A proline sits in a loop of the target, a DUF1990 family protein from Leucobacter, with a tyrosine and an aspartate close by. That loop and a neighboring helix formed the site for a 63-residue, three-helix minibinder. All structures and binding changes here were predicted by computer, not measured in the lab.

Target sequence: MSPAAQRNEPVRRRSTHQRMPMAYAAVGASSAADLMRFPPEDTTPYEDEVKLGSGQDRFLVASSLLMTWGAQRGAGYTVTDIDPGEGERYTGLTFDDQGRAESGGHAEHQYGPDGEPYLTAGTTAVVDRGAGEAPHAIMVVYTVDEPRRVGFAWGAGDETGAIGEQLLTVEHREDDSVWACARGFMAAAQNGLLGLKGRATLKSELAAAHAQLRALAPHAVVEAGLLPVEAESAAVTDDQTSASESASAAERELP

Starting binder sequence: MKEELEKKLRDFIDENVGKMNLKEMVKELKKIAKKFFDENGIDDSILYDAAIVKALKAFRELR

In silico complex, binder last:
């Protein structure tokens, strides 16, 4: 008589014990359709979205940027110590033609336009948002790989910044529009001491989420004609102007 | 035009699968796409990146 006792835990012996401890309890809760109405206890939910444009090609490109840390890097953040761990074998399971699960064998790895592999569930990294914030650890909790919706969720791996989870997706909607979407939650009672680590504000997290979403449409303000070279990472011919102007213009459009 | 670029990239992959690694393939595919854009006067970064990503998906499937 304890059906409720086993539900909290997706009992995969290895999934629970292989993963690093997260700094929060409701791991995976960012996937809930009703997150904004029924967030995890003692958290504040949030969401945002930015229209990127339309069309299949826009969806494909934005998805590939999102899955290769493009939102973070485009927002001016540094992502280091990227370690895929064993998450690929857990979340990258596919089935062969006899229906058996296979690991490590095959085509679920995708690549961005620079050949960087897509991030996977279980990936850990350190994110440095600059501006006097301490770098903080994160873990990719799950990924989304659907025909019209691609993305990943990541959560706090330490208590240095916001304690919570965030899902970032790119969606190709029925009207052909393409959107970057963020939804997440953070600990509601983070009454940190003034300016001390371990404290974050909802306003700061919303601003960071928005900047990351806008980075997936690298251009409301990037000069026409320079993107092909810059998208190749060929900074010499495309030069620095596009990158710095994008950062400034993005800030300007957030009143 | 989009279909023509995608065919050029796919043909290169089919001819060279097994002869070069991912890093080399990405480099060559970008050269082909840039040359195609220069020859046709195209300046469309979305088309460019989408073509590369589609090609890399095809390359992955053949390995």
């Amino acid at each position: 008589m304890s059906p409720a006792a086993q539900r909290n835990e997706p009992v995969r012996r290895r999934s629970t014990h292989q993963r690093m401890p997260m700094a929060y309890a409701a791991v995976g809760a960012s996937s809930a359709a009703d997150l904004m109405r029924f967030p995890p206890e003692d958290t504040t939910p949030y969401e945002d979205e930015v229209k990127l444009g339309s069309g299949q090609d826009r969806f494909l490109v934005a998805s590939s940027l999102l899955m290769t840390w493009g939102a973070q890097r485009g927002a001016g953040y540094t992502v280091t110590d990227i370690d895929p761990g064993e998450g690929e074998r857990y979340t990258g399971l596919t089935f062969d033609d006899q229906g058996r699960a296979e690991s490590g064998g095959h085509a679920e790895h995708q690549y961005g336009p620079d050949g960087e592999p897509y991030l996977t569930a279980g990936t850990t990294a350190v994110v440095d948002r600059g501006a006097g914030e301490a770098p903080h650890a994160i873990m990719v909790v799950y990924t989304v790989d659907e025909p019209r919706r691609v993305g990943f969720a990541w959560g706090a791996g330490d208590e240095t910044g916001a304690i919570g989870e965030q899902l970032l997706t790119v969606e190709h909607r029925e009207d052909d529009s393409v959107w970057a979407c963020a939804r997440g939650f953070m600990a509601a009672a983070q009454n940190g001491l003034l300016g001390l680590k371990g404290r974050a504000t909802l306003k700061s997290e919303l601003a960071a989420a928005h900047a990351q979403l806008r980075a997936l449409a690298p251009h409301a303000v990037v000069e026409a004609g320079l993107l092909p070279v810059e998208a190749e990472s060929a900074a010499v011919t495309d030069d620095q102007t596009s990158a710095s102007e994008s950062a400034s213009a993005a800030e300007r459009e957030l009143p | 035009m989009k279909e023509e670029l995608e065919k050029k990239l796919r043909d290169f992959i089919d001819e060279n699968v097994g002869k070069m690694n991912l890093k080399e393939m990405v480099k060559e595919l970008k050269k082909i796409a840039k040359k195609f854009f220069d020859e046709n006067g195209i300046d469309d970064s979305i088309l460019y990146d989408a073509a590369i990503v589609k090609a890399l998906k095809a390359f992955r499937e053949l390995r």

At the start, the binder's third helix laid Ile46, Asp49 and Ala50 against the target helix, and Asp49, Ile52 and Val53 against target Pro113. Binder Lys2 and Lys54 formed salt bridges with target Asp57. Leu22, Val26 and Lys30 on the binder's second helix met the target loop, whose backbone also accepted hydrogen bonds from binder Arg60.

With K30A in place, the binder was predicted to bind far worse than the starting design. Lys30 had formed a salt bridge with target Asp114. Alanine has neither the charge nor the reach for that, and the mutant could not be placed confidently on the target.

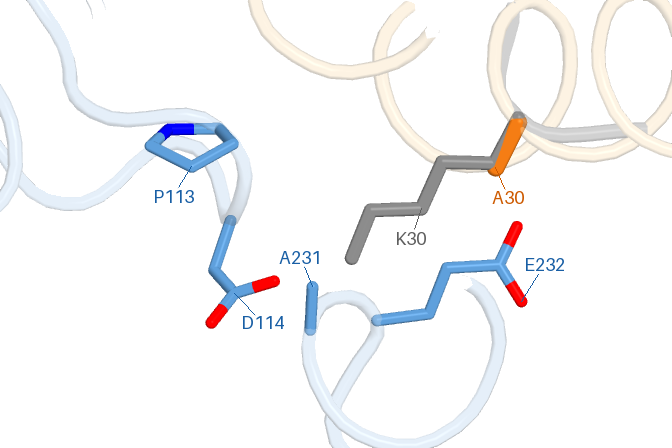
K30A laid onto the earlier pose, with the old side chain gray, the new one orange and target residues, including Pro113 and Asp114, blue. Each close-up shows one of several predicted models, with close polar atoms joined by dashes; the description keeps to bonds found in a majority of the models.

K30V sent predicted binding far below that of the start, again without a reliable pose. Valine offers more hydrophobic surface than alanine but is still short and uncharged, suggesting that lysine's length, charge or both mattered here.

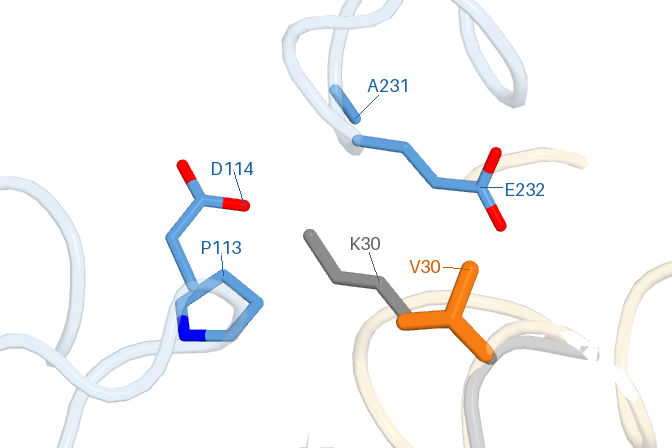
K30V laid onto the earlier pose, with target Pro113 and Asp114.

S45D+V53A likely made a far poorer binder than the start. On the binder's third helix, Ser45 had made no lasting contact, while Val53 had rested on target Pro113. Alanine may have left that ring poorly covered, but the pose was uncertain and neither mutation was tested alone.

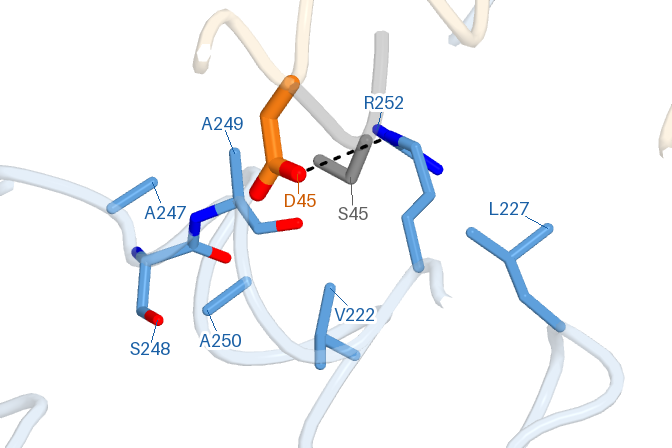
S45D, with target residues including Val222, Leu227 and Arg252.

For K2H+K30T, binding was expected to fall relative to the start. Lys2, on the binder's first helix, and Lys30 had paired with target Asp57 and Asp114, respectively. Threonine and a mostly neutral histidine would be weak partners for those acids, though the mutant had no dependable pose and the two effects could not be separated.

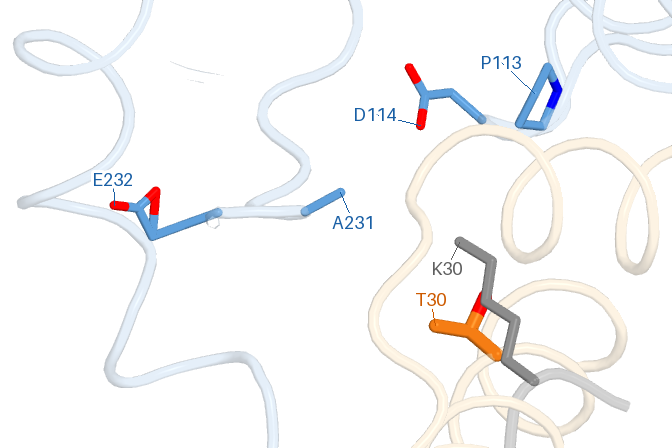
K30T, with target Pro113 and Asp114.

D44Q was predicted to underperform the starting design. Asp44 lay in a binder loop with no steady partner on the target, yet the neutral glutamine left the binder's placement uncertain. The contacts did not explain the loss.

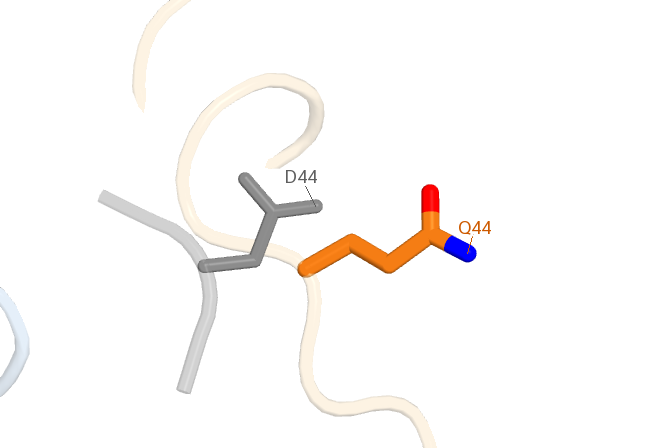
D44Q, with no target residue close enough to be drawn.

With D44E, the binder was modelled as binding worse than the start, also without a trustworthy pose. Glutamate kept the negative charge, so charge alone could not account for both results. Perhaps the shorter aspartate better supported the turn into the third helix.

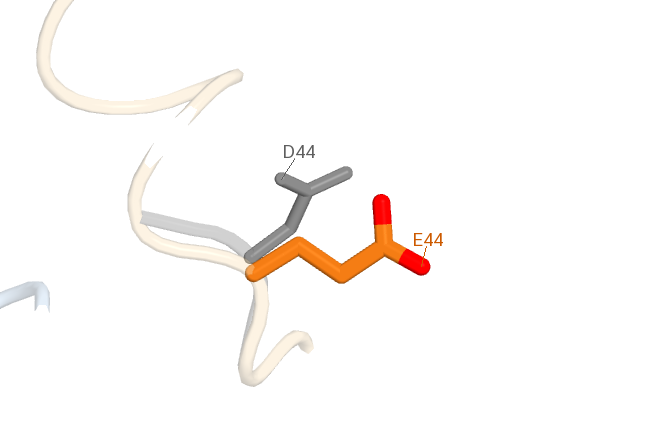
D44E laid onto the earlier pose, with no target residue near enough to show.

Y48R took predicted binding far above that of the start, and this mutant became the best design so far. Neither tyrosine nor arginine at this third-helix position held a steady target contact. The pose shifted, with binder Lys2 packing against target Asp57 and binder Lys54 losing its salt bridge to it, but those changes did not readily explain so large a gain.

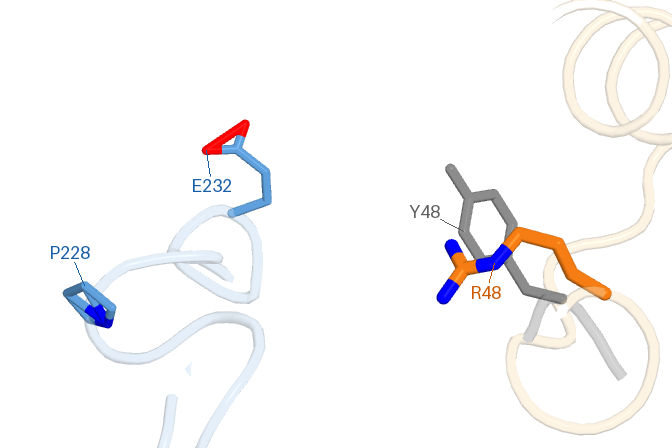
Y48R, with target Pro228 and Glu232.

Adding I46P likely gave a far poorer binder than Y48R alone. Ile46 had packed against target Asp57, Arg58 and Val61, and no reliable pose remained. Proline has less reach and constrains the backbone, so it may have cost packing or disturbed the start of the third helix.

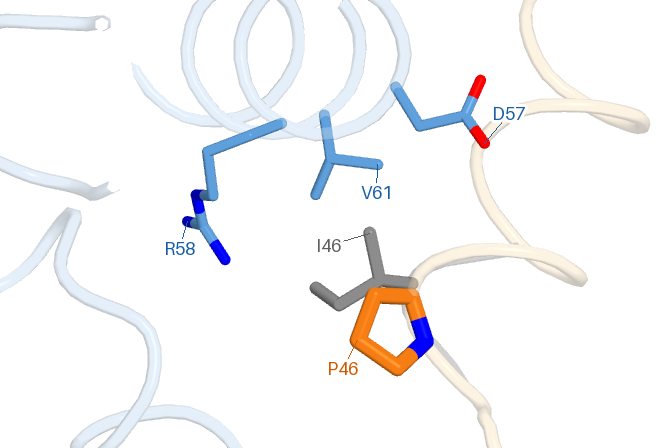
I46P laid onto the earlier pose, with target Asp57, Arg58 and Val61.

For K57L, binding was expected to fall steeply from the best design so far. Lys57, on the binder's third helix, had only grazed target Leu60 and Gln110, yet the leucine mutant could not be placed with confidence. Such light contacts did not account for the size of the drop.

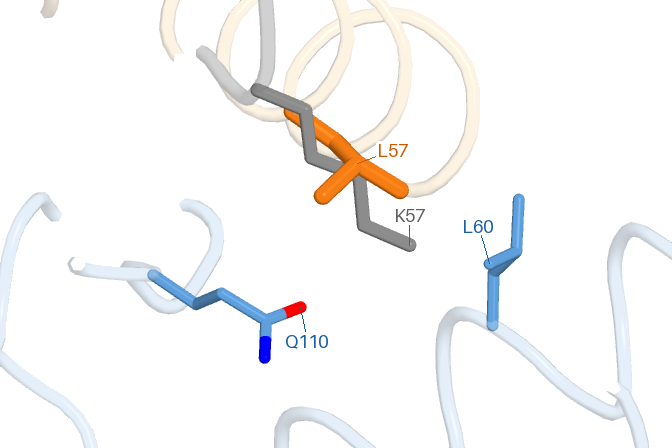
K57L laid onto the earlier pose, with target Leu60 and Gln110.

F59Y was predicted to underperform the best design so far. Neither ring at this third-helix position touched the target consistently, although the pose moved. Any effect of the added hydroxyl was presumably indirect.

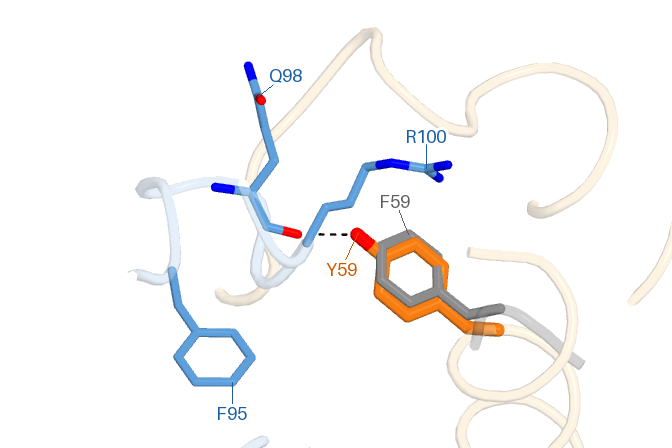
F59Y, with target Phe95, Gln98 and Arg100.

With L22E in place, the binder was predicted to bind better, and the mutation was carried forward with Y48R. Leu22 had simply leaned on target Tyr111. Glutamate packed against target Gln110 and Tyr111, hydrogen-bonded to the Tyr111 backbone and used its own backbone to bond with target Glu108. A polar side chain seemed to suit the loop's exposed backbone.

As the pose shifted, binder Lys23 reached target Tyr111, and binder Val26 moved from target Asp114 to Pro113 and Gly115. Binder Lys2 lost its packing on target Asp57, and Lys30 its salt bridge with target Asp114, so that bridge appeared dispensable in this pose.

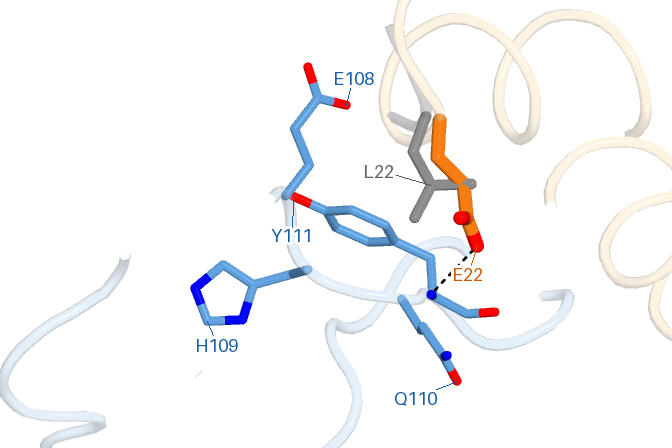
L22E, with the old binder laid onto the new pose beside target Glu108, His109, Gln110 and Tyr111.

E22D brought predicted binding down from the new best design. Aspartate still touched target Tyr111 but lost the hydrogen bonds and the Gln110 contact, and in the altered pose binder Arg60 lost its bond to the Tyr111 backbone. Since the charge was unchanged, glutamate's extra methylene probably supplied the necessary reach.

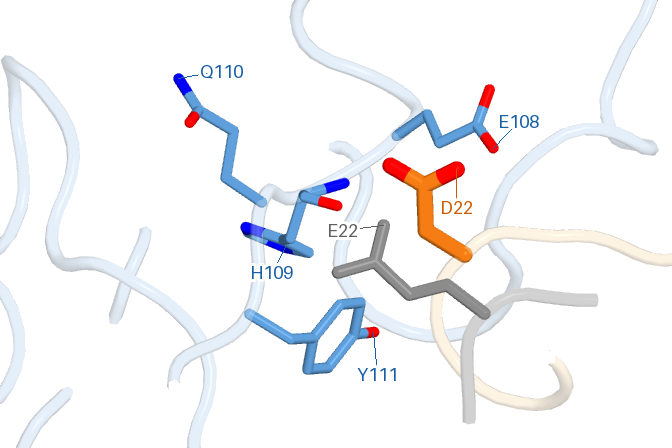
E22D, with target Glu108, His109, Gln110 and Tyr111.

I46F+V53L likely made a better binder than the best design so far, and both mutations were kept. Binder Ile46 had by then come to rest on target Pro218; in the shifted pose, Phe46 lay against target Asp57, Arg58 and Val61. Binder Leu53 retained valine's contacts with target Leu60 and Pro113 and added Val61 and Ser64. Larger hydrophobic side chains plausibly fitted the target helix more fully, though neither could be credited alone.

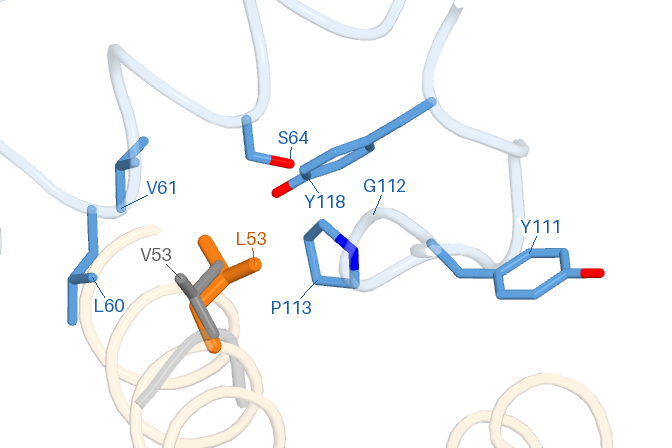
V53L, with target residues including Leu60, Val61, Ser64 and Pro113.

For I52Y, binding was expected to fall far below the best design so far. Tyrosine, like isoleucine, touched target Pro113, but the binder moved. Its Glu22 lost target Gln110 and its Lys30 lost Pro113, although its Val26 gained Tyr111 and its Asp49 drew away from the like-charged Asp114. The ring may have been too bulky for a close fit against the loop.

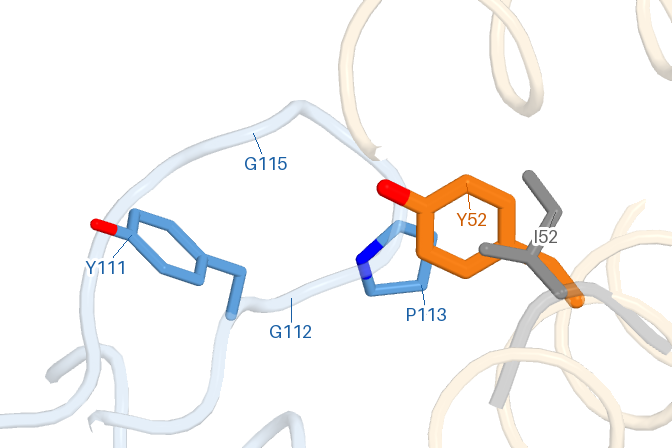
I52Y, with the old binder laid onto the new pose beside target Tyr111, Gly112, Pro113 and Gly115.

S45A was predicted to roughly match the best design so far and was not kept. Serine had no steady contact and alanine only brushed target Leu227, suggesting that the hydroxyl contributed little.

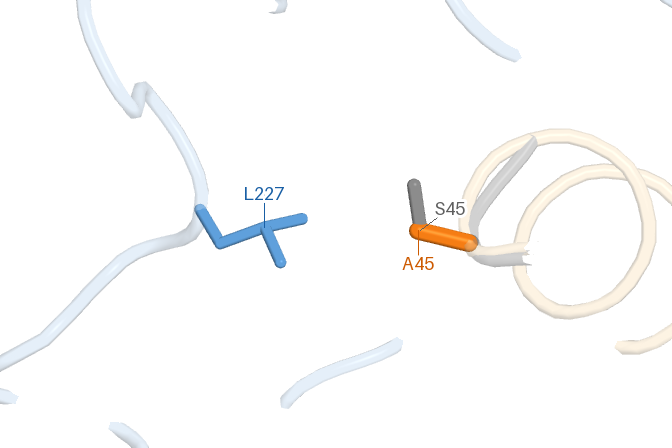
S45A, with the old binder laid onto the new pose beside target Leu227.

With R63H, the binder was modelled as binding about as well as the best design so far, which stayed unchanged. The binder's terminal arginine had skimmed target Glu108 and His109, whereas histidine made no lasting contact. A salt bridge appeared between binder Arg48 and target Asp114, without evident net benefit.

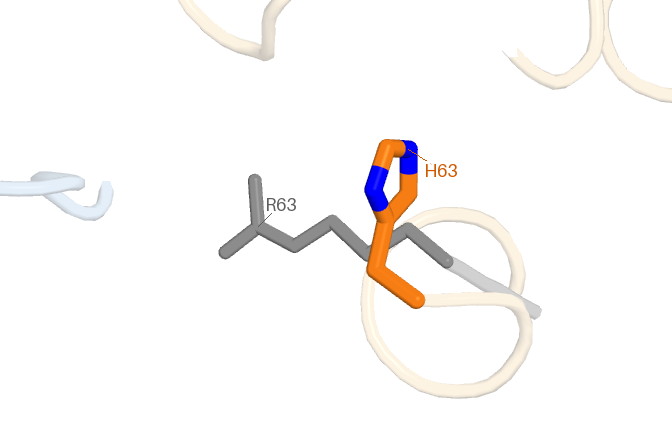
R63H, with the old binder laid onto the new pose and no target residue close enough to draw.

The best design overall carried L22E+I46F+Y48R+V53L. It had a confidently modelled interface and was predicted to bind far better than the start.

Final binder sequence: MKEELEKKLRDFIDENVGKMNEKEMVKELKKIAKKFFDENGIDDSFLRDAAILKALKAFRELR

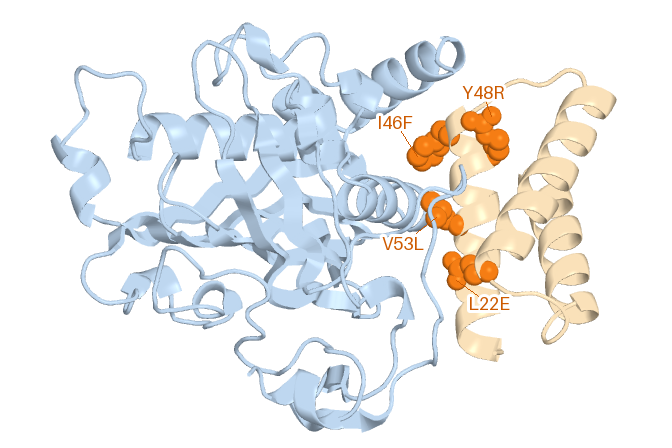
The whole final complex, with the target pale blue, the binder pale orange and side chains that differ from the start as orange spheres.

The predictions favored a binder that surrounded target Pro113 with hydrophobic side chains, here Val26, Ile52 and Leu53, and covered the neighboring target helix with the larger pair Phe46 and Leu53. Along the target loop they favored long polar side chains able to reach its backbone: binder Glu22 and Arg60 at Tyr111, and binder Lys30 at Asp114. Binder Lys2 and Lys54 supplied positive partners for target Asp57, although binder Glu6 and Asp49 remained near like charges at target Asp57 and Asp114, respectively.

They also favored Arg48 and retaining Asp44, Lys57 and Phe59 in the binder, for reasons the contacts left unclear, while alanine at 45 and histidine at 63 were tolerated. The binder changes to avoid, by these predictions, were short uncharged residues at 30, a shorter acid at 22, proline at 46, a bulky tyrosine at 52 and, less certainly, a small residue at 53.